# Mutating a minibinder against a phage gp6-like connector protein

The starting design was an 81-residue minibinder modelled against a bacterial phage gp6-like head-tail connector protein.

Target sequence: MDENILQQKIDETVIALYQNREQEAMQQAKELLLIFQNMIQNQTSEQVQAAGNFALLMLRELLENYQSQDMIGMADCLLEKAVLFTQFYFQKN

Starting binder sequence: QSETYTLRVRKLVSGLLIVVLIRDGNYNADVISDEAEVLGVTVKLLAPLPNDTYLFSFVDPDGNRAEAEARVGERVKVVLN

All structures and binding effects described here were computed, and confirming them would take experiments.

The binder laid its first three strands and a loop across a largely helical target surface. On strand 1, R8 formed a salt bridge with target D76, while R10 paired with target D76 and E80 and lay against Y18 and L79. Binder L12 rested on target D11, V14 and I15, and loop residues V13 and S14 hydrogen-bonded to target D11. Binder I18, V20 and A29 surrounded target Y18, and binder Y27 reached target N20 and I72.

## 1. R10Y/D30T

The mutant containing R10Y/D30T was predicted to bind far more loosely than the starting design. No reliable complex emerged, so its contacts were unknown. Tyrosine could not reproduce the salt bridges from binder R10 to target D76 and E80, and D30T altered a strand 3 residue that had hydrogen-bonded to target Q19. Either change could have contributed.

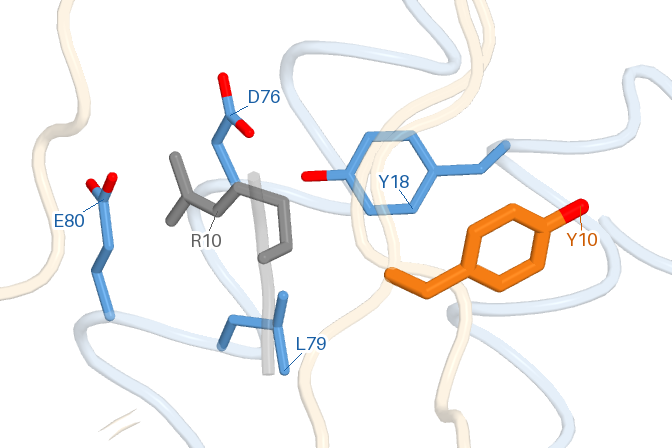
R10Y laid onto the earlier design's pose, with the old side chain gray, the new one orange, and target Y18, D76, L79 and E80 blue. Here and below, any dashes link polar atoms that lie close in one sampled model; the text counts only contacts that most of the models share.

## 2. R8Y/L12G/V13L/A29V

The R8Y/L12G/V13L/A29V mutant was compared with the running best, and its predicted binding was much worse. Its placement was uncertain. Glycine removed the side chain that had covered target V14 and I15, and tyrosine removed a charge facing target D76. Binder positions 13 and 29 also grew beside target V83 and Y18, respectively, leaving several possible causes.

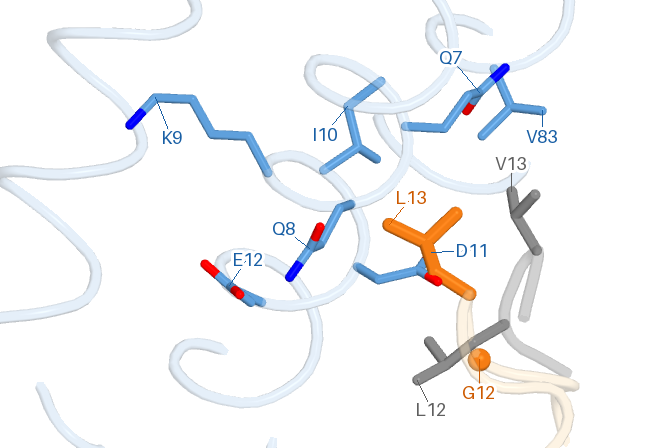
V13L and L12G laid onto the earlier design's pose, near target Q7, D11 and V83.

## 3. V13S/S14A

With V13S/S14A, binding was expected to strengthen. Binder S13 kept valine's packing on target Q7 and V83 and its backbone bond to D11, while adding hydrogen bonds to the D11 side chain and Q7 backbone. A small hydroxyl-bearing residue plausibly suited this polar spot. Binder A14 retained only its backbone bond to target D11, and the bond to target Q19 passed from binder D30 to the A29 backbone. Both mutations entered the running best.

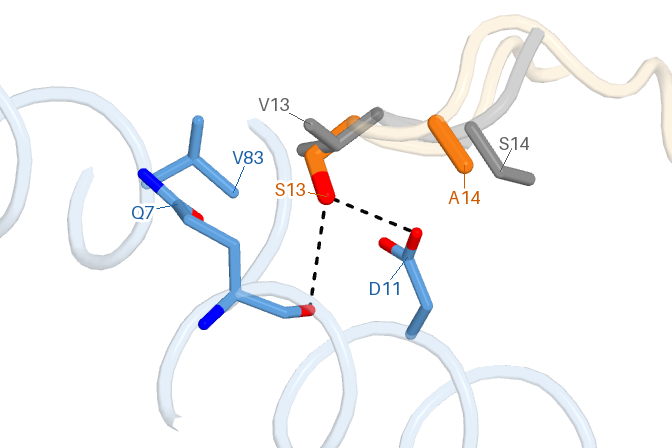
V13S and S14A beside target Q7, D11 and V83.

## 4. S13P/N26E/Y27H/L55R

If S13P/N26E/Y27H/L55R was introduced, the binder was predicted to bind less well. Proline, which has neither a hydroxyl nor a backbone NH, lost serine's hydrogen bonds to target Q7 and D11. Binder A14 also let go of target D11, and binder I18 of target I15. Binder H27 kept tyrosine's packing and added target M71, while positions 26 and 55 made no lasting contact before or after. The disrupted loop was the likeliest cause, although it was not tested alone.

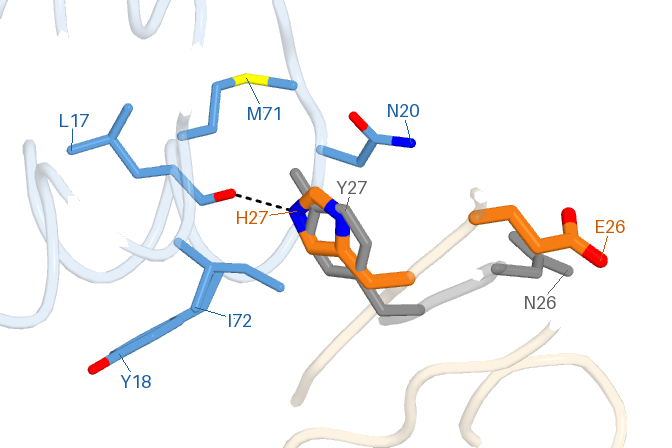
Y27H and N26E with target L17, Y18, N20, M71 and I72.

## 5. R10H

The computed outcome of R10H was a large loss of binding, with no dependable binding mode. Binder R10 had hydrogen-bonded to target Y18, packed against Y18 and L79, and paired with D76 and E80. Histidine's short, rigid and mostly neutral side chain probably could not reach the same partners.

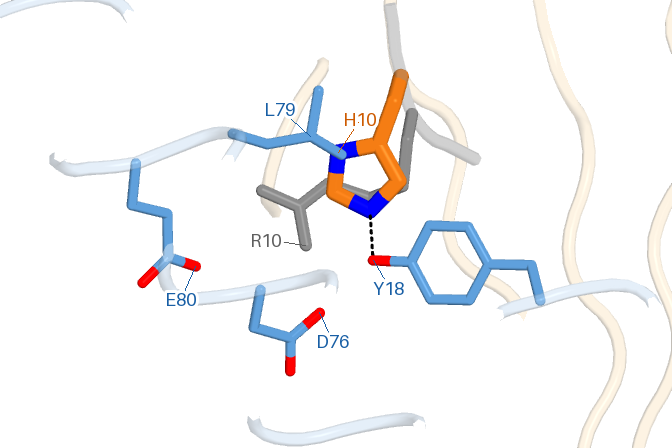
R10H with target Y18, D76, L79 and E80.

## 6. R8H/R10M/L12Y/N28I

The R8H/R10M/L12Y/N28I mutant's modelled grip was far looser than that of the running best, and its position was unresolved. Both arginines facing target D76 were gone, and methionine offered length without a hydrogen-bond donor. Tyrosine may also have crowded target V14 and I15. Binder N28 had only brushed target Y18 and Q19, making it a less obvious contributor.

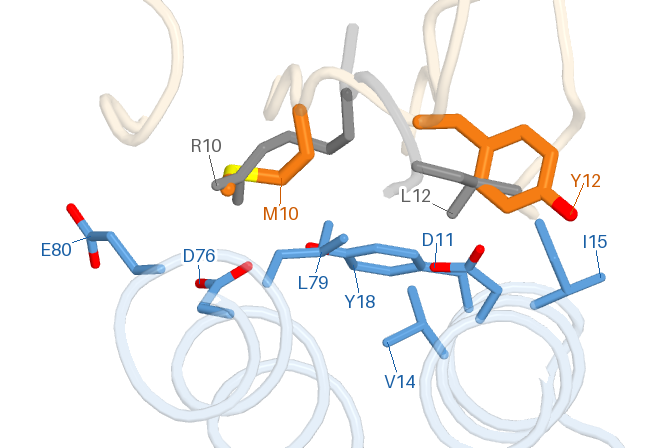
R10M and L12Y with target D11, V14, I15, Y18, D76, L79 and E80.

## 7. S13P/V20I

The sequence containing S13P/V20I was predicted to bind much more weakly and could not be placed with confidence. Proline again removed the binder loop's donors to target Q7 and D11, consistent with mutant 4. Isoleucine added bulk on strand 2, where binder V20 had met target Y18, and may have compounded the loss.

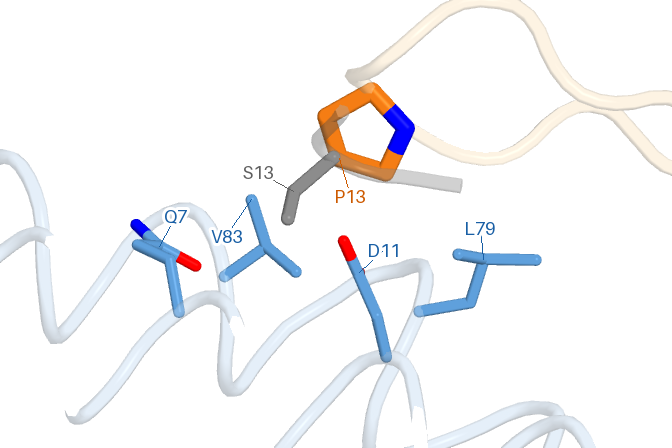
S13P with target Q7, D11, L79 and V83.

## 8. S13N/I18R

Against the running best, S13N/I18R was judged far worse in predicted binding. No trustworthy structure resulted. Arginine put a long, charged side chain where binder I18 had made nonpolar contact with target I15 and Y18, a probable mismatch. Asparagine remained polar but may not have fitted serine's place beside target D11.

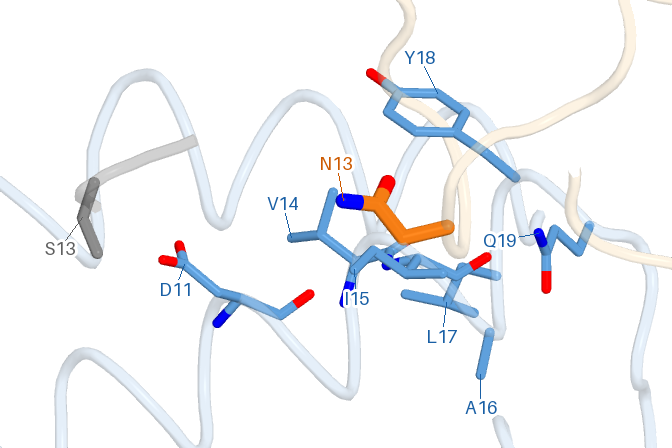
S13N laid onto the earlier design's pose, with target D11 and V14 through Q19.

## 9. Y27H

When Y27H was applied alone, binding was expected to improve. Like tyrosine, binder H27 hydrogen-bonded to the target L17 backbone and packed on Y18, N20 and I72. It also reached target M71 and bonded to N20 through its backbone, while binder N26 gained a hydrogen bond to target N20. The smaller ring apparently let strand 3 settle more favorably, which suggested that the loss in mutant 4 came from its other mutations. Y27H was carried forward.

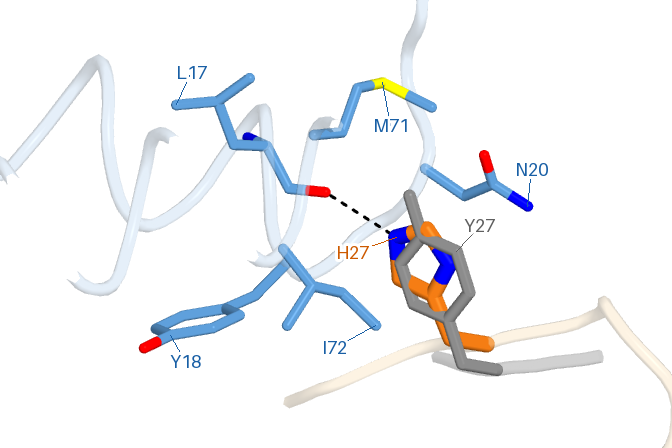
Y27H with target L17, Y18, N20, M71 and I72.

## 10. A14S

If A14S was made, the binder was predicted to bind about equally well. Both alanine and serine held target D11 through the binder backbone, and the restored hydroxyl added no contact. This suggested that V13S had supplied the gain in mutant 3. The running best kept alanine.

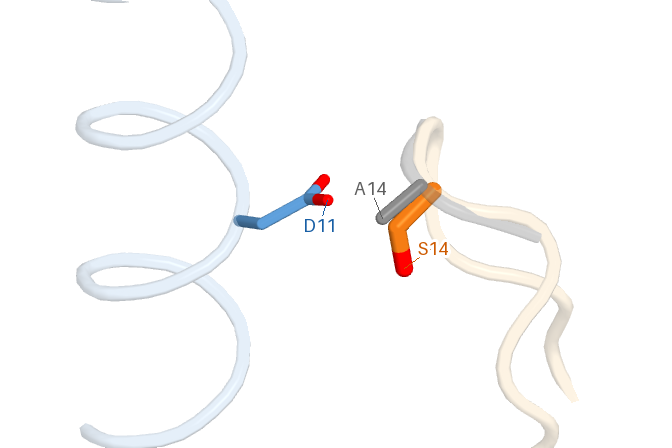
A14S beside target D11.

## 11. I22L/N26L/A29E/V31S

The predicted outcome of I22L/N26L/A29E/V31S was a severe loss of binding, without a well-defined complex. Leucine could not replace the hydrogen bond from binder N26 to target N20. Glutamate brought bulk and charge where binder A29 had lain close to target Y18, bonding through its backbone to Y18 and Q19. Binder I22 had packed on target I72, and V31 had grazed target I15. The individual effects could not be separated.

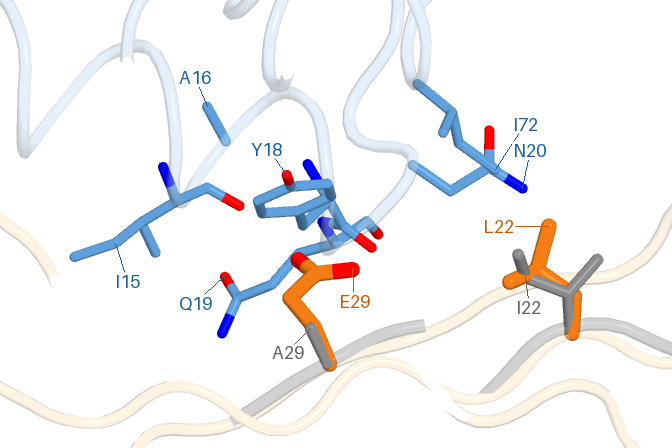
A29E and I22L laid onto the earlier design's pose, near target I15, Y18, Q19, N20 and I72.

## 12. R8W/L12K

The R8W/L12K mutant's computed hold on the target was far weaker, and its orientation was uncertain. Tryptophan replaced binder R8's salt bridge to target D76 with a large, rigid ring. Lysine put a charge where leucine had covered target V14 and I15. This mutant alone could not show which mattered more.

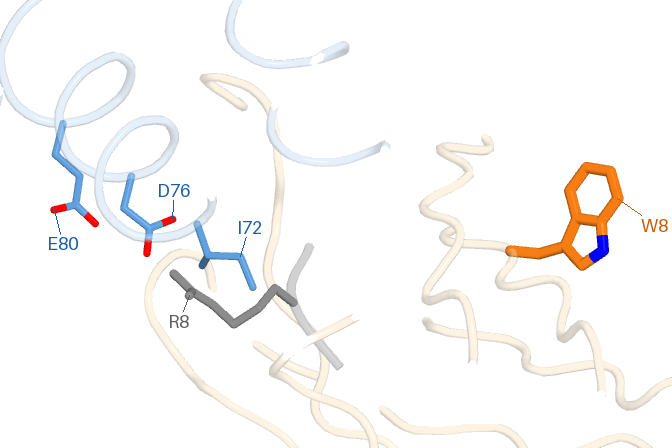
R8W laid onto the earlier design's pose, with target I72, D76 and E80.

## 13. S13D/D30L

The sequence containing S13D/D30L was predicted to bind far less tightly. Binder D13 gave up serine's hydrogen bonds and brought a negative charge close to target D11. Repulsion probably disturbed the region, since binder L12, A14 and I18 lost contacts with target V14, D11 and I15, respectively. Binder position 30 lost only a faint contact with target Q19, and new packing of binder V31 on target I15 did not compensate.

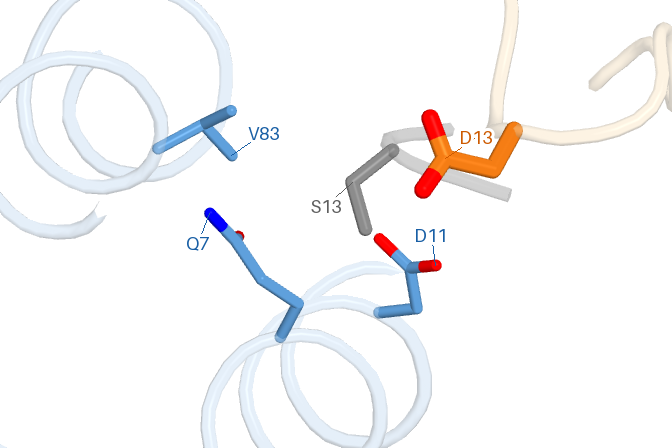
S13D with target Q7, D11 and V83.

## 14. R8L/L12K

The R8L/L12K mutant was judged roughly equivalent to the running best in predicted binding and was not retained. Binder L8 only skimmed target Y18, I72 and D76, and K12 only skimmed target D11 and L79. Binder R10 gained packing on target E80 but lost its bond to Y18, and binder A14 lost its bond to target D11. These thinner contacts did not explain the unchanged outcome. Mutant 12 differed only at position 8, implicating tryptophan in its loss and showing that the R8 salt bridge was dispensable here.

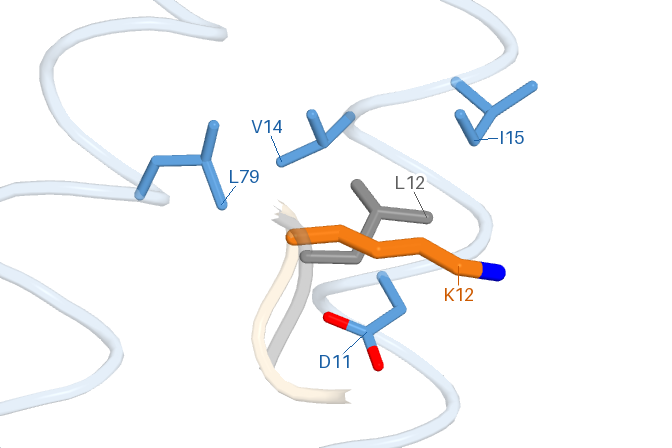
L12K with target D11, V14, I15 and L79.

## 15. R8K/A14L/H27W/A29L

With R8K/A14L/H27W/A29L, binding was expected to weaken sharply. Binder K8 kept the salt bridge to target D76, and L14 kept the backbone bond to target D11. On strand 3, however, W27 and N26 no longer hydrogen-bonded to target N20. Binder L29 packed on target I15, Y18 and Q19 but lost alanine's backbone bonds, while binder I18 left target I15. The bulkier side chains probably pushed the strand away from its polar partners.

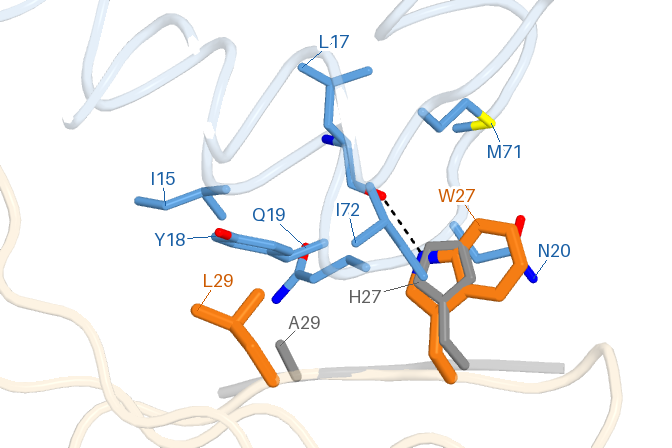
H27W and A29L with target I15, L17, Y18, Q19, N20, M71 and I72.

## 16. R8F/R10Q/A14S/N28D

If R8F/R10Q/A14S/N28D was introduced, the binder was predicted to bind better. Binder F8 exchanged a salt bridge for packing on target Y18 and I72. Binder Q10 also gave up its salt bridges but hydrogen-bonded to target Y18 and D76 and still packed on Y18 and L79, suggesting that flexible polar reach mattered more than charge.

Binder S14 added a side-chain bond to target D11, while D28 remained peripheral. Elsewhere, binder R75 formed a salt bridge with target D76, and binder L12 reached target L79. No single mutation could be credited, and all four were carried forward.

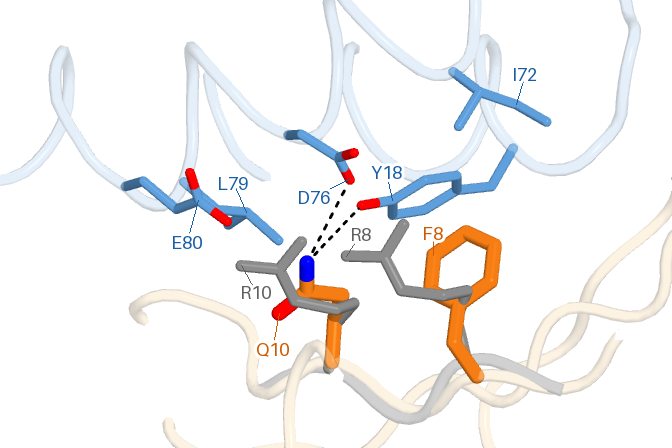
R10Q and R8F with target Y18, I72, D76, L79 and E80.

## 17. R75E

The computed outcome of R75E was a loss of binding. Binder R75 had paired with target D76 from a loop, whereas glutamate made no persistent contact. The arginine probably supplied a useful counter-charge once those on strand 1 were gone, and it stayed in the running best.

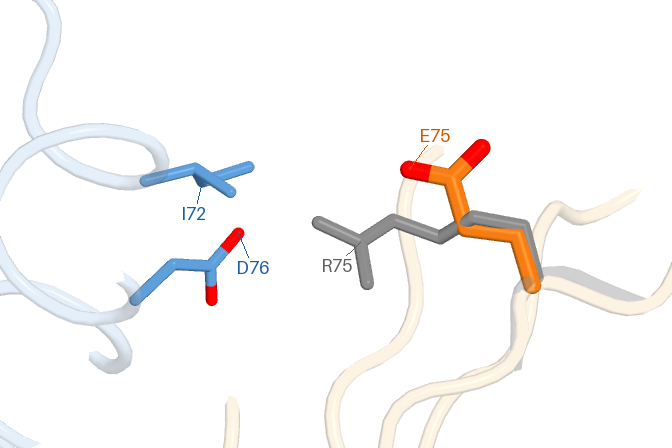
R75E with target I72 and D76.

## Final design

Mutant 16 was the overall best, with a confidently modelled interface and far better predicted binding than the starting design. It carried R8F/R10Q/V13S/Y27H/N28D, with position 14 restored to serine.

Final binder sequence: QSETYTLFVQKLSSGLLIVVLIRDGNHDADVISDEAEVLGVTVKLLAPLPNDTYLFSFVDPDGNRAEAEARVGERVKVVLN

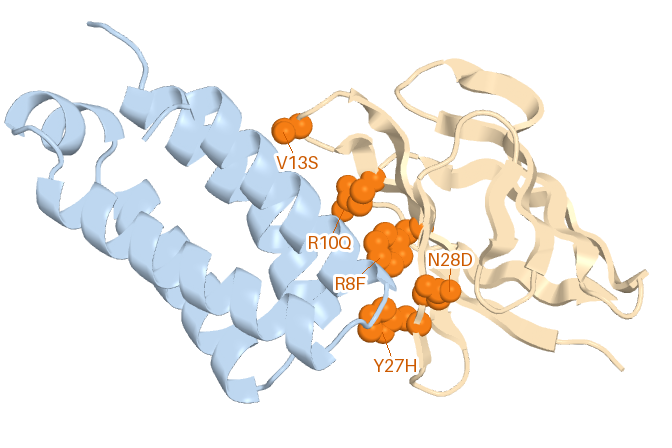
The final complex, with the target pale blue, the binder pale orange and side chains that differ from the start as orange spheres.

## What this target wants from a binder

The predictions favored nonpolar cover around target Y18, I15 and I72, supplied by binder F8, L12, I18, V20 and I22. At binder position 10, they favored a flexible hydrogen-bond donor, glutamine or arginine, reaching target Y18 and D76. Every better-ranked design also kept a positive partner for target D76, finally binder R75.

Target D11 was best served by serine at binder position 13 and a small residue at 14. Along target L17 to N20, the predictions favored binder N26, a compact ring at 27 and alanine at 29, which allowed close backbone bonding.

The clearest choices to avoid were histidine at binder position 10, tryptophan at 8 and glutamate at 75. Proline or aspartate at 13, arginine at 18 and bulky residues at 27 and 29 also appeared unfavorable, although they were tested only alongside other mutations.